# A nanobody against a bacterial DUF2185 protein

A glutamine on a strand of the target, a bacterial DUF2185 domain-containing protein, offers a hydrogen bond to the backbone of a nanobody loop. The site around it mixes hydrophobic side chains with many acidic ones. All structures and binding outcomes here are predictions, with no affinity measurements behind them.

Target sequence: MQPIDENPNKAVLTTRYVIKNNSPVVCVIYDEDGDWQFLGIEEIDESDAVVLSMKEMIKHDGTLCNIPELECGQSAVRENIHSPWRIE

Starting nanobody: QVQLQESGGGLVQAGGSLRLSCTTSGFTEIFIADSWFRQAPGEEREFVGAISWVGGITDYADSVKGRFTISRDNAKNTFYLQMNSLKTEDTAVYYCAKWRLRISDGRAVGLIYWGQGTQVTVSS

Predicted starting complex, target first:
Amino acid sequence: MQPIDENPNKAVLTTRYVIKNNSPVVCVIYDEDGDWQFLGIEEIDESDAVVLSMKEMIKHDGTLCNIPELECGQSAVRENIHSPWRIE
Amino acid sequence: QVQLQESGGGLVQAGGSLRLSCTTSGFTEIFIADSWFRQAPGEEREFVGAISWVGGITDYADSVKGRFTISRDNAKNTFYLQMNSLKTEDTAVYYCAKWRLRISDGRAVGLIYWGQGTQVTVSS
């Protein structure tokens, strides 16, 4: 599954640092529940988490279209916004 | 179910060293952070340190900074607490923890998984 193949209205997780501070997304989790998490480098707690639509998440960071095909329980990581993704 | 098991606790003289291990089983996903906590008799559980999944950034309580080091071995599903220059005030039950996010009822919820604890006793 890639983010562009998901239901665009599906609720996904990110952080206030990604959305409000433009921190680059460096970790994408497609979890065992089939839910998506888009994380920056920052340490976070529950109060830093933000819910938005997949459509809005991709609108915020178009490089998420380059994430490789993930199975549930997999993640993709990169060093920075200019680095290739690798599956973890 | 995610299960966490600490090992490596025991009795050590002040100034000594111990290495704690936390082995994880039953997980198929990435957690946000791997952390250590401790609880001395009659006290609240306190943060010792953590290593973030993204970037491997470590953070430590002031009382242990420079003496304790957290590391991770993903191939063994294990993370560690190396404790050096131990003091009697480091005596506590040490707990490992992992935490993740999920969506519940349209909002973000944090889930924390705890180990059962391992006793560390530092004698003078």

Numbering is sequential along each chain and follows no antibody scheme. The glutamine is target Gln37, and its partner is binder Leu101 in CDR3, the third binding loop. Each round makes replacements in the parent, meaning the best nanobody so far, and is judged against it.

## CDR2 and the CDR3 backbone contacts

In round 1, Ser52Gln + Ile57Leu is predicted to bind much worse. In the parent's CDR2, Ser52 grazes target Glu43 and Ile57 rests against target Ile41. The variant has no reliable placement, so its contacts cannot be read. A longer side chain at 52 or altered branching at 57 may spoil the fit.

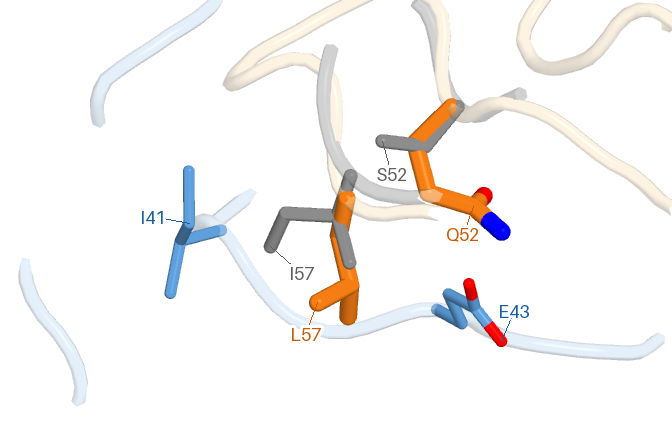
Ser52Gln + Ile57Leu overlaid on the parent's pose near target Ile41 and Glu43, with old side chains gray, new ones orange and target residues blue. Dashes in these pictures mark polar contacts in a single prediction; the description keeps to bonds found in a majority of the models.

Round 2 tries Trp53Ser, which is predicted to bind worse. This CDR2 tryptophan lies against target Glu88, and with serine no convincing complex emerges. A small hydroxyl side chain probably cannot replace the surface that the broad ring covers.

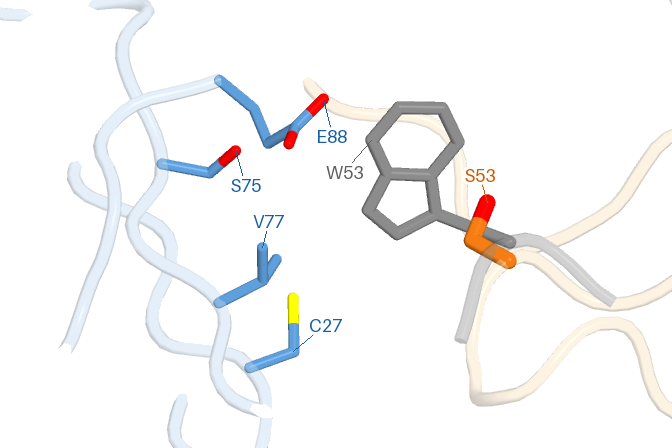
Trp53Ser overlaid on the parent's pose beside target Cys27, Ser75, Val77 and Glu88.

Leu101Asp + Gly110Asn, in round 3, is predicted to bind much worse. Both CDR3 positions make backbone hydrogen bonds in the parent, Leu101 to target Gln37 and Gly110 to target Glu46, and the leucine also meets target Ala49. The variant finds no dependable pose. Putting a carboxylate into a hydrophobic contact on an acidic surface is a plausible cost, though either replacement could contribute.

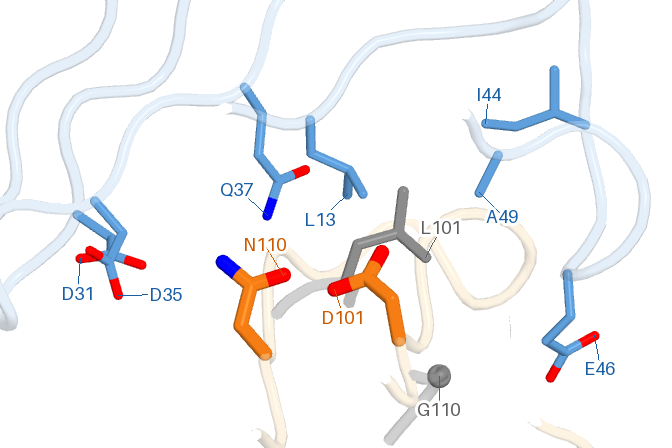
Leu101Asp + Gly110Asn with target residues including Gln37, Glu46 and Ala49.

Round 4 makes Gly110Tyr alone and is predicted to bind worse. The placement becomes uncertain, leaving the fate of the hydrogen bond to target Glu46 unknown. Glycine may allow a close approach or a backbone shape that tyrosine hinders. The starting design remains the parent.

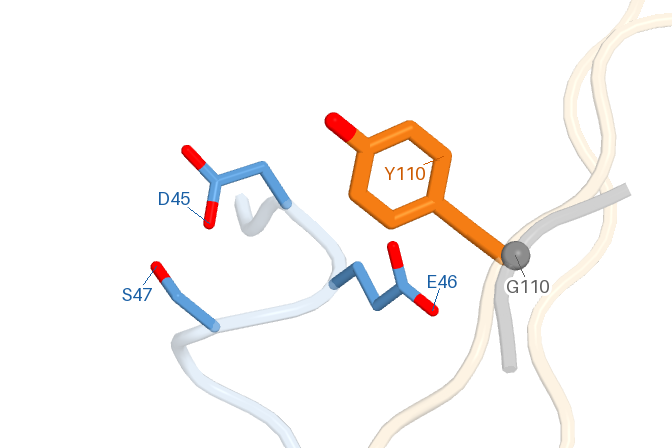
Gly110Tyr overlaid on the parent's pose near target Asp45, Glu46 and Ser47.

## The target's Cys27 patch and aspartate cluster

In round 5, Val54Ile + Arg102Lys is predicted to bind better. In CDR2, Ile54 keeps valine's contacts with target Cys27 and Ile41 while offering more hydrocarbon. In CDR3, Arg102 only brushes target Leu13 and Asp33, whereas Lys102 forms salt bridges with target Asp31 and Asp33. Binder Arg100 gives up its own bridge to that Asp33, and binder Ile30 gains contact with target Glu88.

The new charge pairing is an attractive explanation, but the replacements arrive together and neither can take sole credit. Both pass into the new parent.

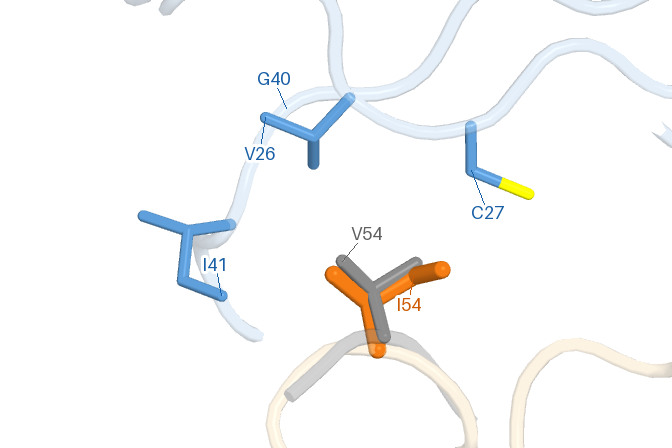
Val54Ile beside target Val26, Cys27, Gly40 and Ile41.

Round 6 brings Ile54Leu + Val109Leu, and the variant is predicted to bind worse. Binder Leu54 loses the packing against target Cys27 and Ile41 and merely skims target Val26 and Gly40. CDR3 position 109 stays in marginal contact with target Glu46. The nanobody shifts, parting its Glu29 from target Asp31 and Gly73 and its Ile30 from target Glu88. Leucine and isoleucine are isomers, so any cost at 54 probably reflects shape.

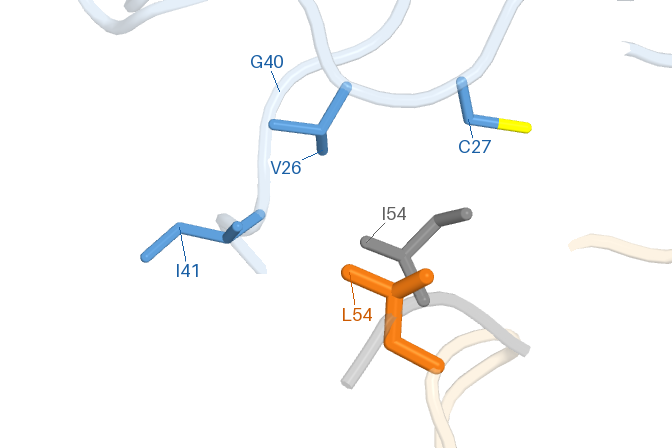
Ile54Leu beside target Val26, Cys27, Gly40 and Ile41.

## CDR3 along target Ile44 to Ala49

With Ile54Leu + Trp99Leu, round 7 is predicted to bind much worse. The parent's Ile54 sits on target Cys27 and Ile41, and its CDR3 Trp99 covers target Ile44 and Asp45. No trustworthy pose remains. The drop exceeds that of round 6, which also carries Leu54, suggesting an added cost for losing the aromatic ring at 99.

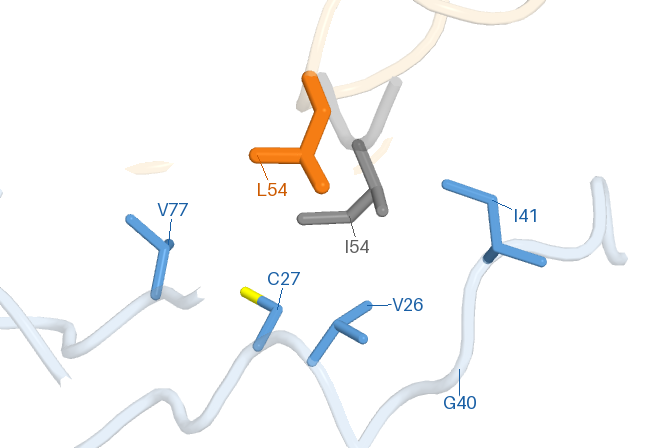
Ile54Leu overlaid on the parent's pose with target residues including Cys27, Ile41 and Val77.

Leu101Gln, alone in round 8, is predicted to bind much worse. Leucine bonds through its backbone to target Gln37 and leans on target Ala49, while the glutamine variant cannot be placed with confidence. Glutamine has the same backbone groups, so the hydrophobic side chain likely helps seat the loop where that hydrogen bond can form.

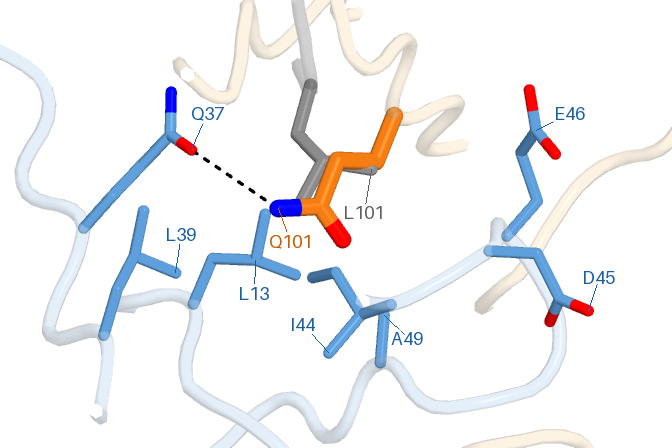
Leu101Gln among target residues including Leu13, Gln37, Leu39, Ile44 and Ala49.

Round 9 introduces Trp99Phe + Ser104Arg, which is predicted to bind better. Binder Phe99 keeps the contact with target Asp45 but not Ile44, and neither residue at CDR3 position 104 touches the target consistently. Elsewhere, binder Ile30 trades target Ser75 for Gly73 and Gln74, binder Ile57 settles against target Ile41, and binder Glu29 leaves target Asp31 and Gly73.

A smaller ring may let the loops sit differently, and arginine may favor an acidic target from a distance. These effects are not separated, and both replacements are carried forward.

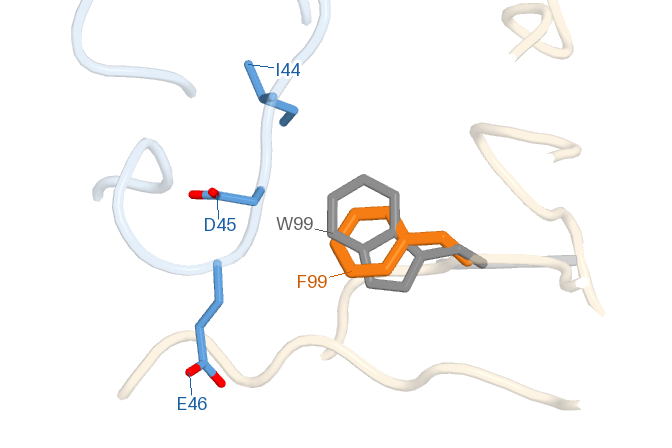
Trp99Phe beside target Ile44, Asp45 and Glu46.

## Charged positions and their hydrophobic neighbors

In round 10, Ile30Leu + Lys102Asp is predicted to bind much worse. The parent's CDR1 Ile30 fits against target Ile29, Gly73 and Gln74, and its Lys102 now pairs with target Asp31, Asp33 and Asp35. The variant has no credible binding position. Repulsion between the new aspartate and that cluster is the likely reason, although reshaping position 30 may add to it.

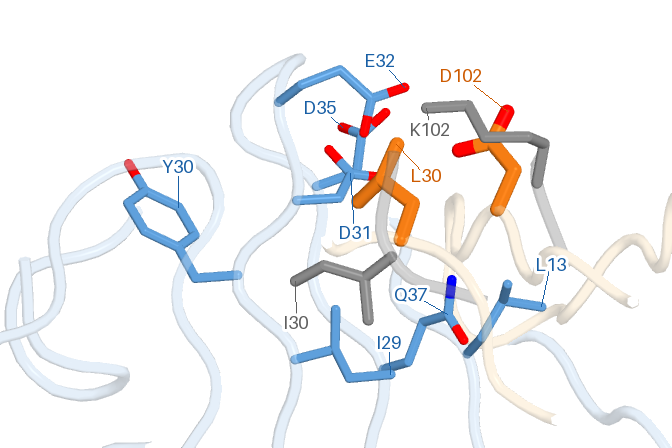
Ile30Leu + Lys102Asp overlaid on the parent's pose with target residues including Ile29, Asp31 and Asp35.

Round 11 tests Ile112Asp, and the design is predicted to bind better. Neither side chain at this CDR3 position makes a lasting target contact, so the contacts do not explain the gain. The result does caution against assuming that an acidic target penalizes every added negative charge. Asp112 joins the parent.

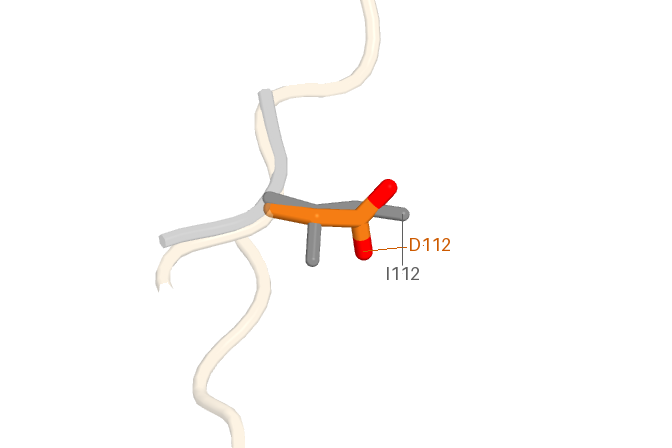
Ile112Asp, with no target residue near enough to draw.

Trp53Leu + Lys102Arg, in round 12, is predicted to bind much worse. The parent's Trp53 spreads across target Cys27, Ser75, Val77 and Glu88. In the variant the nanobody moves, leaving its Leu53 just within reach of target Glu46 and Ser47. Binder Arg102 retains none of lysine's salt bridges, and contacts of binder Ile54 with target Leu39 and binder Ile103 with target Ala11 disappear. Altering CDR2 and CDR3 together may leave too little to hold the original orientation.

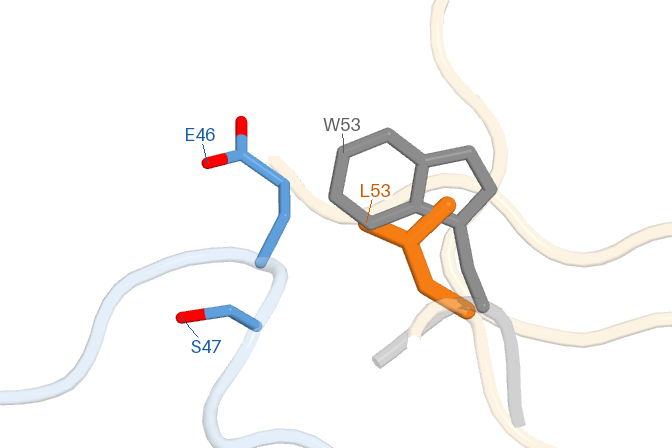
Trp53Leu near target Glu46 and Ser47, with the parent overlaid on the variant's pose.

Round 13 combines Ile32Asn + Leu101Ser and is predicted to bind much worse. In the parent, CDR1 Ile32 nestles against target Leu39 and Ile44, while binder Leu101 engages target Gln37 and Ala49. The variant yields no reliable complex, probably because polar side chains suit these hydrophobic contacts poorly. This agrees with round 8, but leaves the separate effect of position 32 unknown.

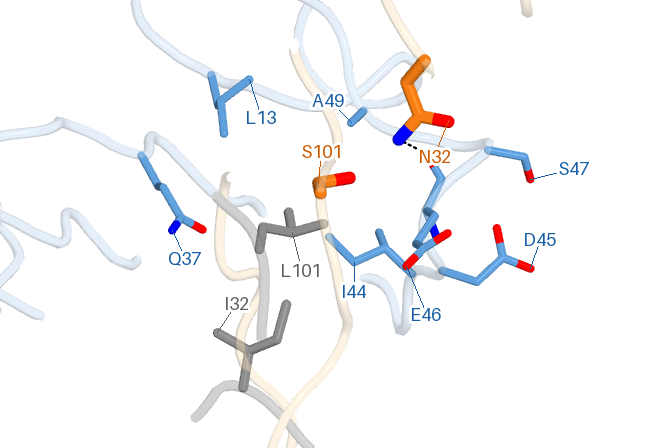
Ile32Asn + Leu101Ser with target residues including Gln37, Ile44 and Ala49.

In round 14, Trp53Leu + Arg107Thr is predicted to bind about as well as the parent, which is retained. Of tryptophan's partners, binder Leu53 keeps only target Cys27. CDR3 position 107 grazes target Val51 with either side chain. Unless Thr107 compensates, leucine seems to supply enough hydrophobic surface at 53 where serine does not. That points to Arg102, or its combination with Leu53, as the source of the loss in round 12.

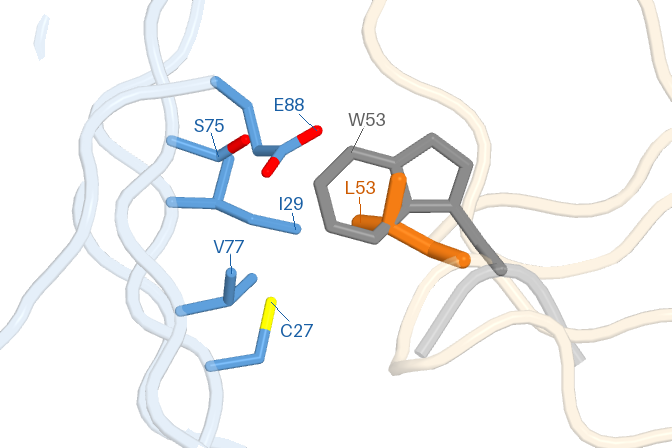
Trp53Leu beside target Cys27, Ile29, Ser75, Val77 and Glu88.

## Around the target's glutamates

Glu29Gly + Lys102Arg, in round 15, is predicted to bind worse. Glycine removes a CDR1 negative charge lying close to target Glu32 and makes no steady contact itself. Binder Arg102 bridges to target Asp33 but misses Asp31 and Asp35. Binder Trp53 also loses target Ser75 and Glu88, and binder Ile54 loses target Leu39.

Together with rounds 5 and 12, this suggests that lysine's compact charged tip fits the cluster better than arginine's flat guanidinium group. That exchange is never tested alone, however, and glycine might also loosen CDR1.

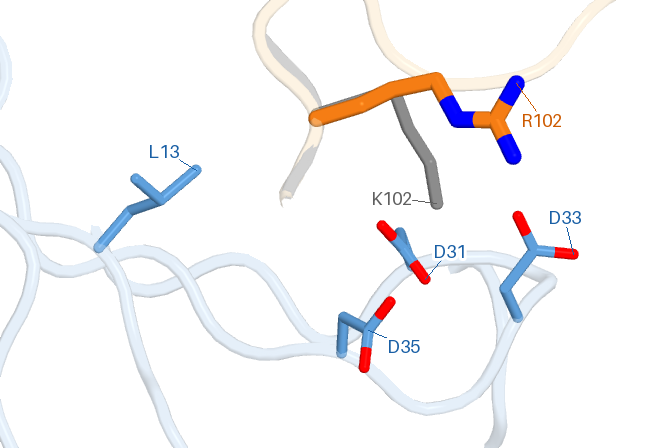
Lys102Arg with target Leu13, Asp31, Asp33 and Asp35.

Round 16 makes Ala50Lys + Gly110His, which is predicted to bind much worse. In CDR2, Lys50 turns alanine's faint contact with target Glu43 into a salt bridge, but binder His110 loses the backbone hydrogen bond to target Glu46. As the pose changes, binder Glu29 meets target Ile29 and Asp31, binder Ile30 moves from target Gly73 and Gln74 to Cys27, and binder Ile32 leaves target Leu39. The new salt bridge apparently cannot repay the disruption, and the result fits a need for glycine at 110.

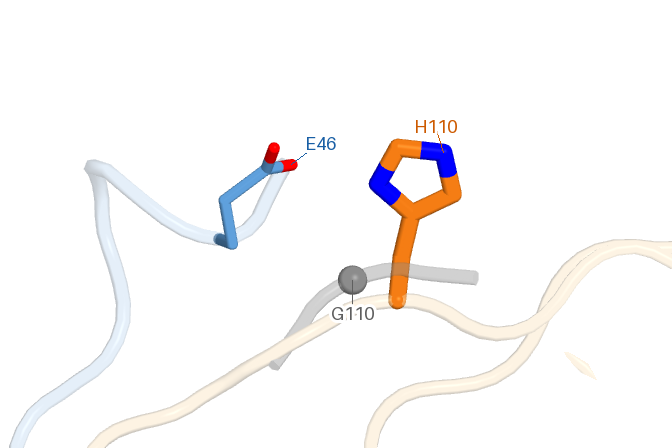
Gly110His beside target Glu46.

## The whole interface

The best design is the parent established in round 11. It carries Val54Ile + Trp99Phe + Arg102Lys + Ser104Arg + Ile112Asp, has a confidently modelled interface, and is predicted to bind much better than the start.

Final nanobody: QVQLQESGGGLVQAGGSLRLSCTTSGFTEIFIADSWFRQAPGEEREFVGAISWIGGITDYADSVKGRFTISRDNAKNTFYLQMNSLKTEDTAVYYCAKFRLKIRDGRAVGLDYWGQGTQVTVSS

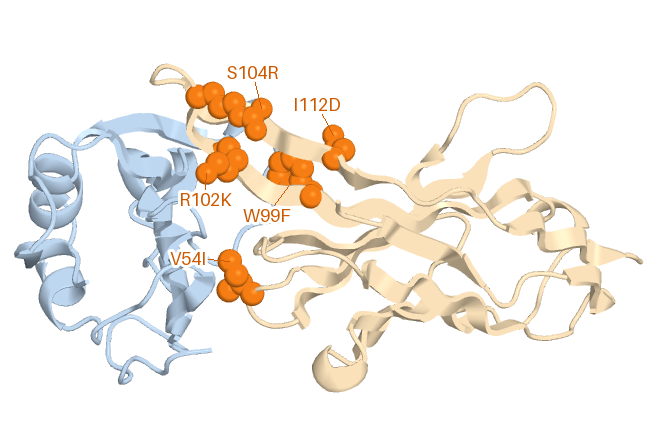
The final complex, with the target pale blue, the nanobody pale orange and side chains that differ from the start as orange spheres.

In CDR3, the predictions favor leucine at 101 against target Gln37 and Ala49, lysine at 102 facing the target's aspartates, and glycine at 110 beside target Glu46. An aromatic ring appears to suit 99. Binder Arg100 pairs with target Glu32, and binder Ile103 covers target Ala11, Val12 and Leu13, though neither position is varied.

In the other loops, the favored design uses isoleucines at 30, 32, 54 and 57 and a sizeable hydrophobic residue at 53. The predictions argue against polar residues at 101, serine at 53 and added bulk at 110. On the weaker evidence of paired replacements, they also disfavor leucine at 54 and aspartate or arginine at 102.